Reading the interface between a minibinder and an acyl-CoA thioester hydrolase

The target is a YbgC/YbaW family acyl-CoA thioester hydrolase from Prevotellaceae: MQPIFPLPMVVRDYECDIQGIVNNAVYQNYNEHCRSSFISSLGIEFAELHDRGMDVVVAQLNMRFKVPLRPGDKFEVRLALEKQGLRYVFHQDIVRLVDEKRAEKDPSYQKEVLSLRAQTDIVAIINGRLSDCPELNEKFGL

The starting design is a 67-residue minibinder: SRRERLEREERRAREESLRRYREYRRAARAASDGGDPEAEKRAQKAYQKAWERYSKAARELFDEKLQ

Here is the predicted structure of the unmutated complex.
């Protein structure tokens, strides 16, 4: 699926464990930050939706770990979005970017490398009930 | 300034990418309903180019902020 939103980031030292790789839970933080950035870029404020009786919640999360990220790696979170019934399905890949300086010592940096593939299913709850939301559908272009 | 130029390009590319995405989604729906499949193909290509421009602009701005 073709992505619709890129978020470049860099691994920080404190995100890594003693083995020198990014802790598994941190990848979810990268993905959540990307979703929040995308949603914000569309002018959507969930606090306002909550005040009007709508909650947006995660119904399911799946992550497949491929190649670990390491301190100082530059990466990009890529987001695609589709609708499956009442679910807003976020497809996110985390891709380690080409790094010409690091490639001088480690040739694997000559190409982009898939680090993680994830799917996050989000639903709208209106007045305690799982509901379709035409406003969100229009803003997401669905 | 260089940062201000990169910020303007990132915003323009982002807005164009979202516009082309919506056009592509509409064209795909129309083709499914008996519309022109070549119009969908053209819209898909236009969206792919807009997304690539946006991805590049996002990286360039990010690199500038790291300096």
């Amino acid at each position: 699926m073709q992505p619709i939103f890129p978020l470049p980031m860099v691994v920080r030292d404190y995100e890594c464990d003693i083995q020198g790789i990014v802790n598994n839970a941190v990848y979810q933080n990268y993905n959540e930050h990307c979703r929040s950035s995308f949603i914000s870029s569309l002018g959507i404020e969930f606090a306002e939706l909550h005040d009007r009786g709508m909650d947006v919640v995660v119904a399911q999360l799946n992550m497949r770990f491929k190649v670990p990220l390491r301190p100082g790696d530059k990466f990009e979170v890529r987001l695609a979005l589709e609708k499956q019934g009442l679910r807003y399905v976020f497809h996110q890949d985390i891709v380690r970017l080409v790094d010409e300086k690091r490639a001088e010592k480690d040739p694997s940096y000559q190409k982009e490398v898939l680090s993680l593939r994830a799917q996050t299913d989000i639903v709208a709850i209106i007045n305690g009930r799982l509901s379709d939301c035409p406003e969100l559908n229009e803003k997401f272009g669905l | 300034s260089r940062r201000e130029r990169l910020e303007r390009e990132e915003r323009r590319a982002r807005e164009e990418s979202l516009r082309r995405y919506r056009e592509y989604r509409r064209a795909a729906r129309a083709a499914s309903d008996g519309g022109d499949p070549e119009a969908e193909k053209r819209a898909q290509k236009a969206y792919q180019k807009a997304w690539e421009r946006y991805s590049k602009a996002a990286r360039e701005l990010f690199d500038e902020k790291l300096q």

The site includes the target's N-terminal stretch from Q2 to V10, strand residues K74, E76, R78 and L81, a helix bearing F38, S41 and L42, and the C-terminal residues E138 to L142. The binder faces it with two helices. All structures and outcomes here are computed, not measured. Each variant is made from, and compared with, the best design so far, called the template.

True or false: the replacement Y54Q is predicted to boost the binder's affinity for the target? Result: false; predicted affinity falls sharply. Y54, on binder helix 2, lies against the target's F5 and P6, whereas glutamine reaches only P6. A flexible polar side chain is probably a poor substitute for a flat ring on this nonpolar surface.

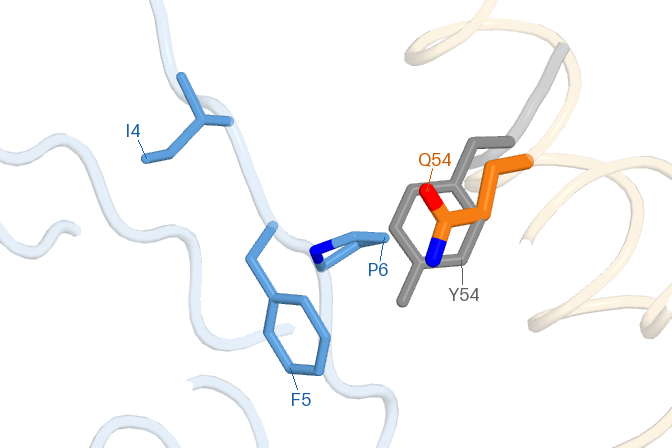
Y54Q beside the target's I4, F5 and P6, with the old side chain gray, the new one orange and target residues blue. Here and below, any dashes link polar atoms that lie close in one sampled model; the description keeps to bonds found in a majority of the models.

Briefly, what do R14T and F62E together do to predicted binding? Result: they impair it greatly. In the template, R14 on helix 1 grazes the target's S41, and F62 on helix 2 covers the target's P8, M9 and V10. The variant cannot be placed reliably on the target. A charge on that nonpolar patch could be costly, but the effects of the two replacements cannot be separated.

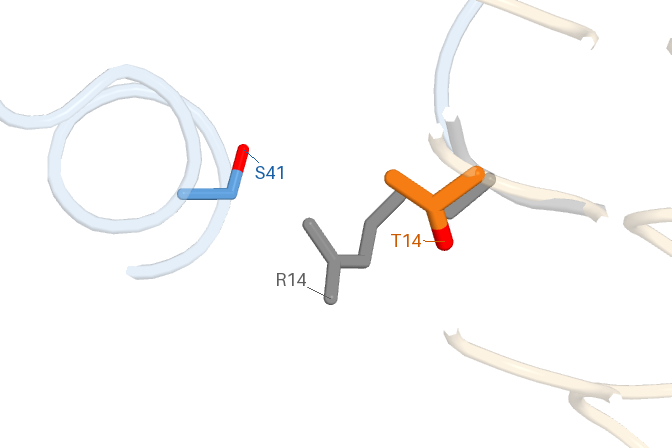
R14T near the target's S41, with the variant laid onto the earlier design's pose.

Is predicted binding lost with Y21F? Result: yes, it declines. Y21 on helix 1 rests on the target's I4 and hydrogen-bonds to the backbone of the target's L81. Phenylalanine keeps the packing but has no hydroxyl to make the bond, which likely explains the decline in this template.

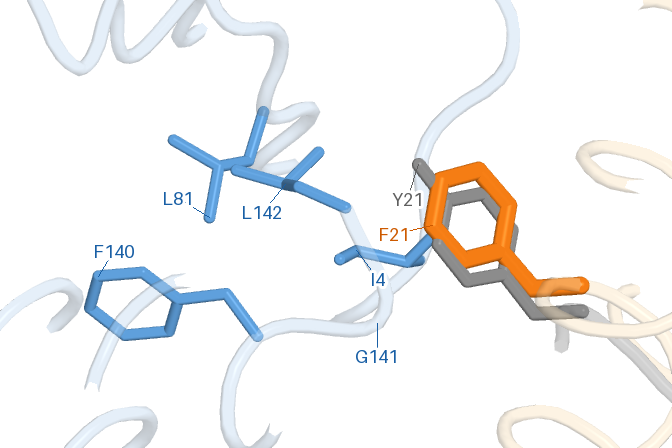
Y21F with the target's I4, L81 and F140 to L142.

Is A58D expected to make a better, worse or equivalent binder? Result: a worse one, by prediction. The small A58 on helix 2 sits against the target's P8. Aspartate finds no lasting contact, and the binder adopts a different pose. The spot may be too tight and nonpolar for a carboxylate.

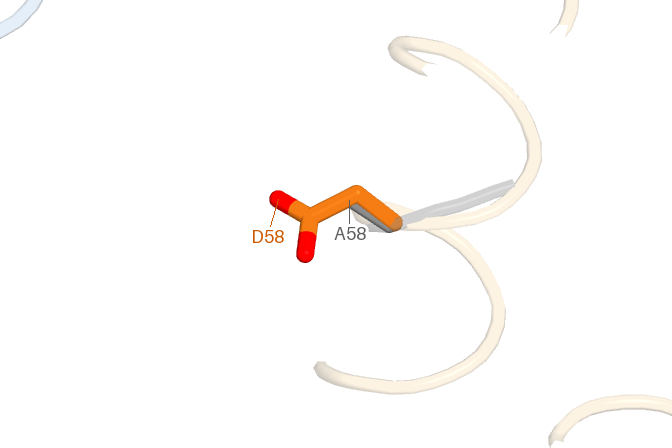
A58D, with the old binder laid onto the new pose.

Does R59Y favour or disfavour binding in the model? Result: it strongly disfavours predicted binding. R59 on helix 2 forms salt bridges with the target's E76 and E112 and leans on its L97, despite the like charge of the target's R78 nearby. Tyrosine holds none of these contacts. The binder's A58 also leaves the target's P8, while its R25 picks up the target's G141. The acidic pair appears to need a positive partner.

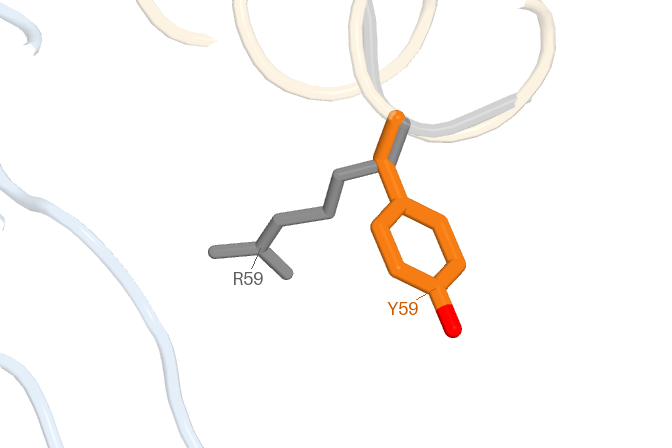
R59Y, with the old binder laid onto the new pose.

True or false: R59A with L66Y would raise predicted affinity? Result: false; it drops steeply in the model. No trustworthy pose emerges. Alanine cannot form the salt bridges of R59, while the binder's L66 only brushes the target's V10 and K74 to begin with. Losing arginine is a plausible cause, given R59Y, though the new tyrosine may contribute.

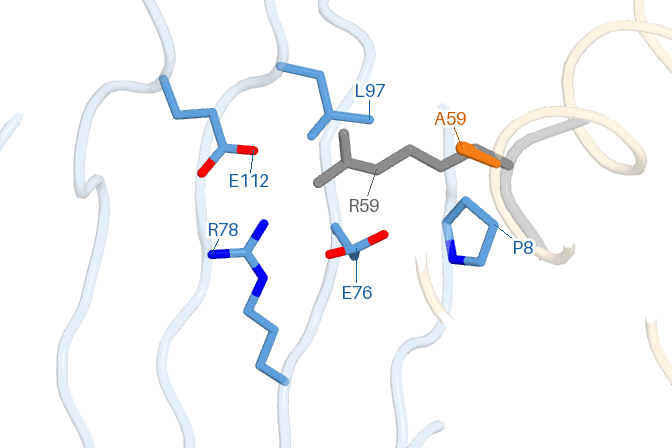
R59A with the target's P8, E76, R78, L97 and E112.

In brief, how does R14W affect predicted binding? Result: it impairs it severely. The model no longer settles on a dependable pose. The faint contact of R14 with the target's S41 does not explain so large an effect. Still, both variants that remove this arginine fare badly, so a lightly touching residue is not necessarily free to change.

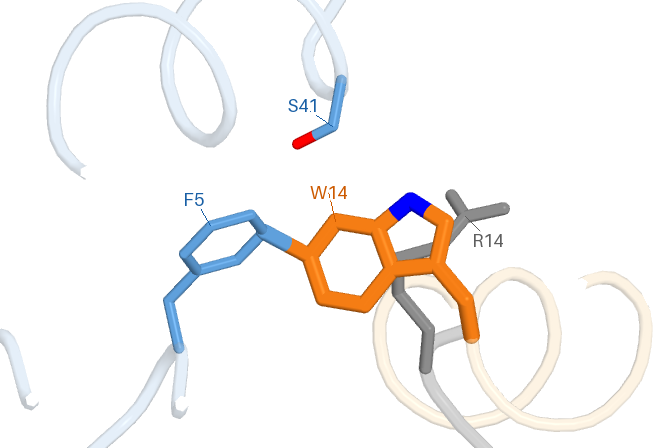
R14W beside the target's F5 and S41.

Do L18V and Y47K together cost the binder predicted affinity? Result: yes, modelled binding declines. On helix 1, valine still touches the target's L42, as leucine does. On helix 2, Y47 packs against the target's Q2 and I4 and hydrogen-bonds to the backbone of P3 and I4, while lysine offers only a hydrogen bond to Q2. Lost packing on I4 may matter, but the smaller valine could share the blame.

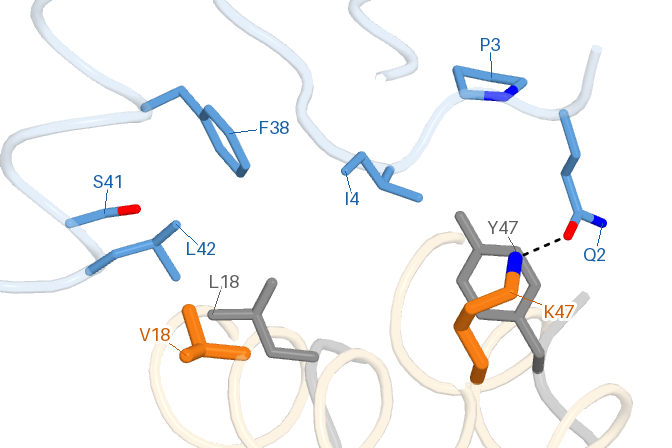
Y47K and L18V with the target's Q2, P3, I4, F38, S41 and L42.

How does Y54F rate in the prediction: better, worse or equivalent? Result: about equivalent in predicted binding, so the template stays. Phenylalanine covers the target's F5 and P6 as tyrosine does. Elsewhere, the binder's W51 loses the target's R78, and its S55 loses a hydrogen bond to the target's E76, at no clear net cost. Set beside Y54Q, this suggests that the ring matters and the hydroxyl is dispensable.

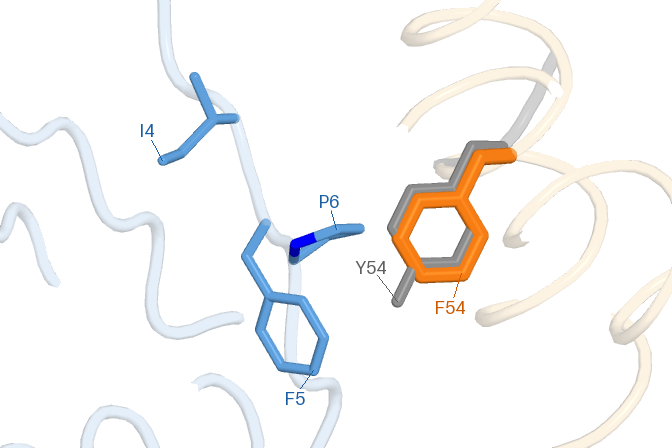
Y54F beside the target's I4, F5 and P6.

Is L18F expected to favour or disfavour binding? Result: it favours predicted binding, and this variant becomes the template. Leucine touches only the target's L42, while phenylalanine also reaches its F38. The larger aromatic side chain probably covers more of the hydrophobic face of this target helix.

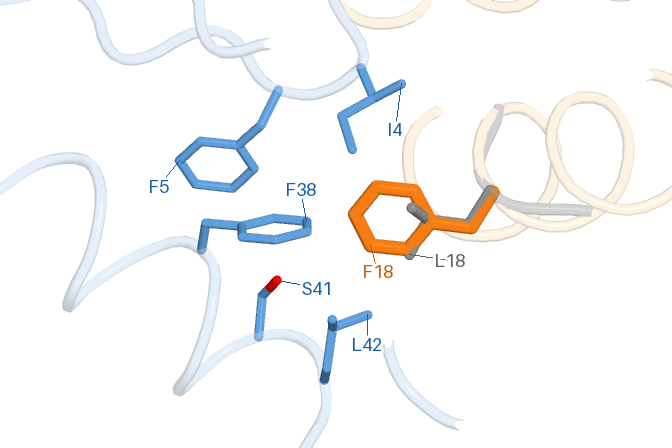
L18F with the target's I4, F5, F38, S41 and L42.

True or false: adding W51Y and Y54H boosts predicted affinity? Result: true, predicted affinity goes up, and both replacements join L18F in the template. W51 on helix 2 contacts the target's P3, I4 and R78. Tyrosine gives up R78 and runs along the target from P3 to P6, while H54 keeps a ring on F5 and P6. On helix 1, R14 now packs against the target's S41, and F18 gains its F140. The smaller rings may let the binder seat more snugly, but neither replacement can be credited alone.

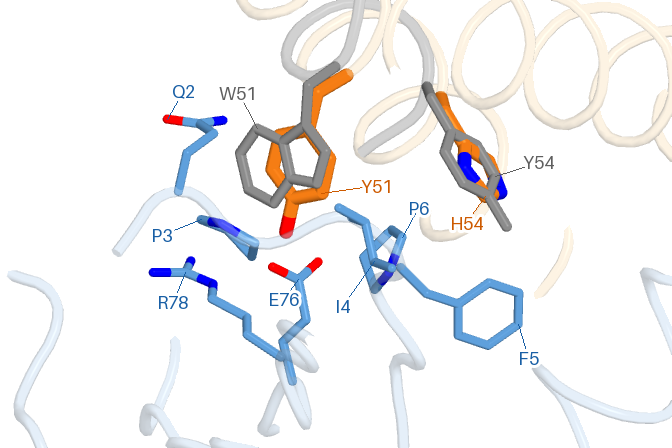
W51Y and Y54H with the target's Q2 to P6, E76 and R78.

Briefly, what does R59H mean for predicted binding? Result: it impairs it. Histidine preserves the arginine's packing on the target's P8 and L97, but trades the salt bridges with E76 and E112 for a hydrogen bond to E76. Shorter and mostly uncharged, it seems only a partial substitute, in keeping with the other replacements at this position.

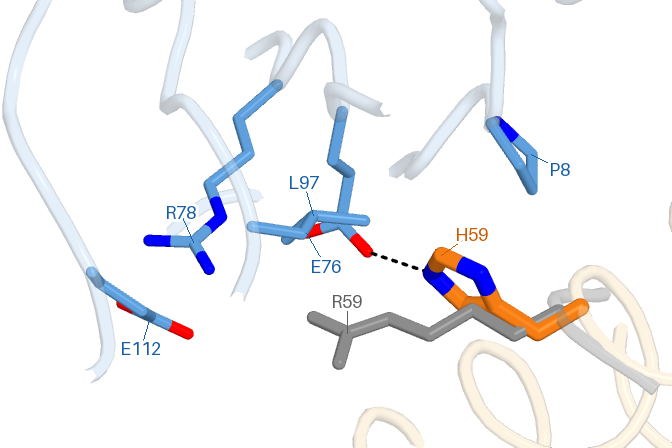
R59H with the target's P8, E76, R78, L97 and E112.

Is predicted binding lost with Y21T and R22Y? Result: no, it is roughly preserved, and the template is unchanged. T21 keeps the contact with the target's I4, the only one Y21 makes in this template. R22 on helix 1 has a salt bridge with the target's E138, hydrogen bonds to the backbone of E138 and K139, and a contact with G141. Tyrosine lets go of E138, keeps the rest and adds F140.

Meanwhile the binder's F18 trades the target's F140 for F5, and its R25 bonds to the backbone of the target's L81 and F140. These gains may offset the losses. With no bond from Y21 to L81 left to lose, the outcome need not conflict with Y21F.

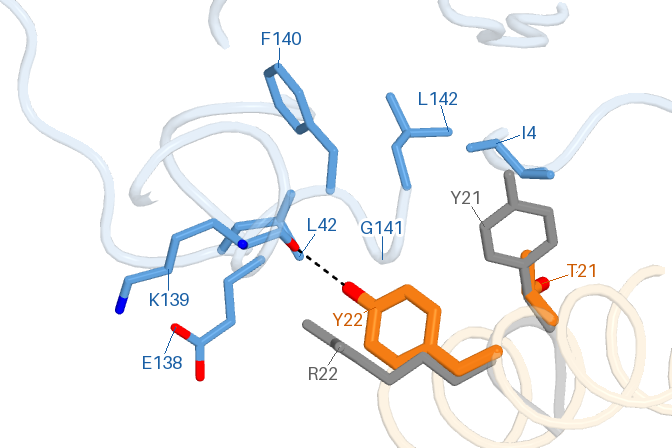
R22Y and Y21T with the target's I4, L42 and E138 to L142.

Should F62L give a better, worse or equivalent binder? Result: a roughly equivalent one in the model, and it is not carried forward. Leucine holds the target's P8 and M9 but falls short of V10, which the binder's L66 now covers. Hydrophobic coverage seems to count here more than an aromatic ring does.

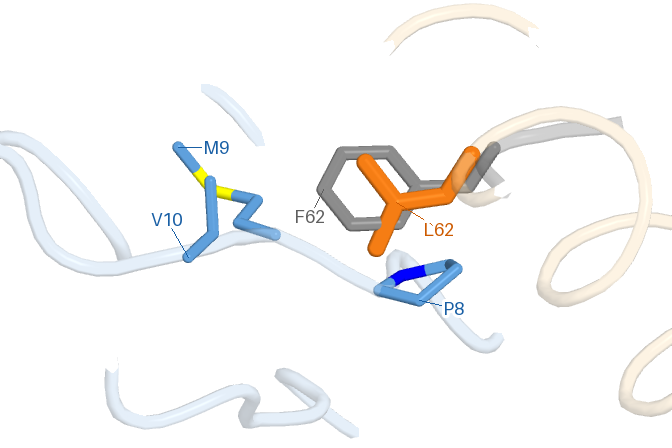
F62L beside the target's P8, M9 and V10.

Does the model have Y47H favouring or disfavouring binding? Result: it favours predicted binding, and H47 enters the template. Histidine keeps the packing on the target's I4 but gives up the contact with Q2 and the backbone hydrogen bonds to P3 and I4. The contacts do not explain the gain. They do suggest that those bonds are unnecessary and that a compact ring can suffice.

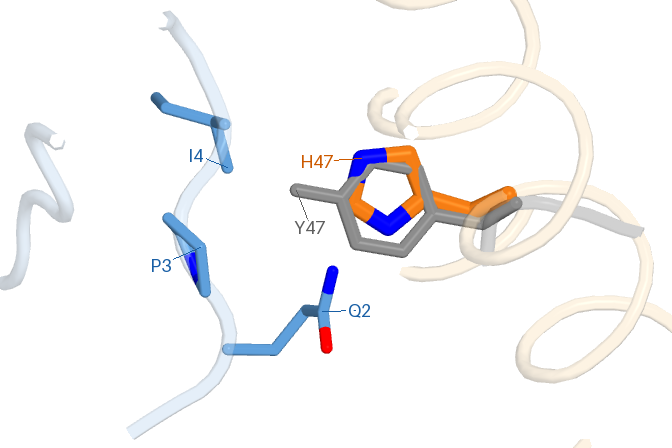
Y47H beside the target's Q2, P3 and I4.

True or false: R22K with S55V increases predicted affinity? Result: false; predicted affinity stays about level, and the template stands. K22 touches the target's G141 but lacks the arginine's bonds to E138 and K139. V55 on helix 2 stays on the target's P6 without the serine's hydrogen bond to E76, and the binder's H47 slips off the target's I4. As a set, these contacts appear to add little.

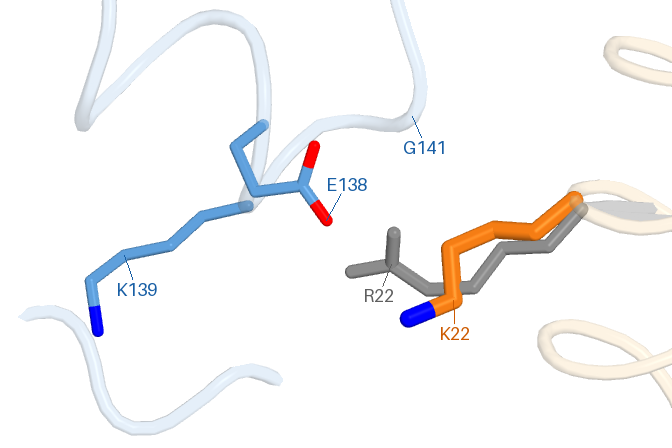
R22K with the target's E138, K139 and G141.

In short, what is the predicted effect of R22L on binding? Result: little or none, so R22 stays. Leucine abandons the bonds to the target's E138 and K139 and only skims F140 and G141, while the binder's Y21 gains a hydrogen bond to the backbone of the target's F140. Unlike the salt bridges of R59, the one made by R22 seems expendable.

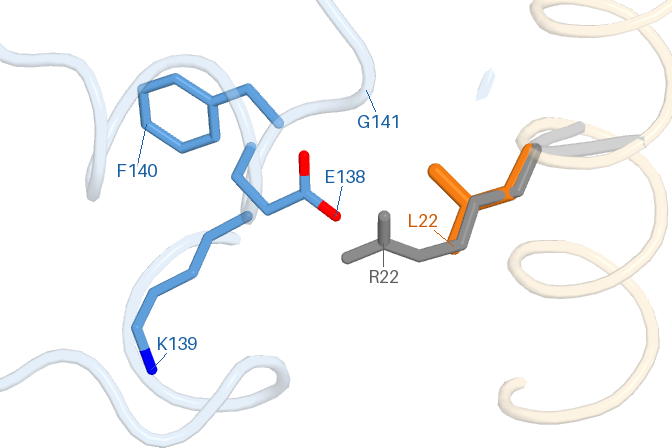
R22L with the target's E138 to G141.

Does F18Y sacrifice predicted binding? Result: no, it is about preserved, and the template keeps F18. Tyrosine stays on the target's F38 and L42 and exchanges packing on F140 for hydrogen bonds to the backbone of K139 and F140. The binder's R22 loses its own bond to that K139 backbone, so the new bonds may simply replace old contacts.

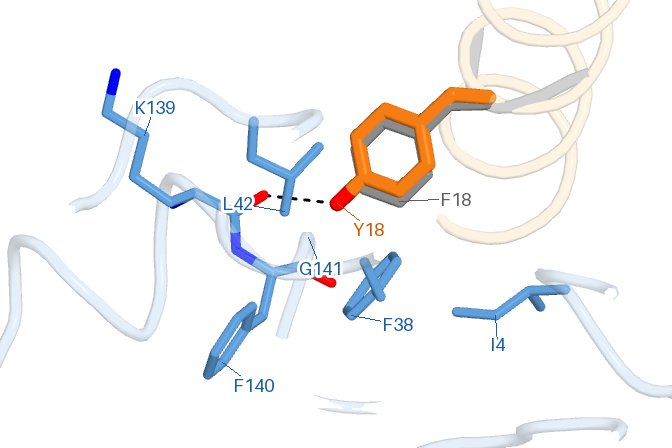
F18Y with the target's I4, F38, L42 and K139 to G141.

The best design overall carries L18F, Y47H, W51Y and Y54H. It has a confidently modelled interface and is predicted to bind far better than the starting design.

Its sequence is: SRRERLEREERRAREESFRRYREYRRAARAASDGGDPEAEKRAQKAHQKAYERHSKAARELFDEKLQ

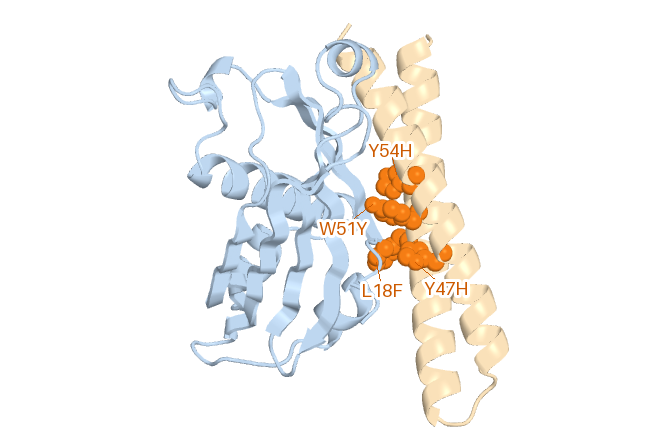
The whole final complex, with the target pale blue, the binder pale orange and the side chains that differ from the start as orange spheres.

For this target, the predictions favor rings along its N-terminal stretch: binder H47 on I4, Y51 across P3 to P6, and H54 on F5 and P6. Further along, they favor the small alanine at binder position 58 against the target's P8, and phenylalanine or leucine at 62 against P8 and M9. Binder position 18 does best with phenylalanine or tyrosine spanning the target's F38 and L42. Position 59 calls for arginine to pair with the target's E76 and E112, and R14 is worth keeping although its role is unclear. The binder's D63 pairs with the target's K74 but is untested.

Binder position 22 is tolerant, while position 21 keeps a contact with the target's I4 and seems to depend on its surroundings. The predictions argue against glutamine at 54, aspartate at 58, tryptophan at 14, phenylalanine at 21 in the starting design, and removing the charge at 59. Glutamate at 62 and lysine at 47 are also suspect, though each appears only alongside another replacement.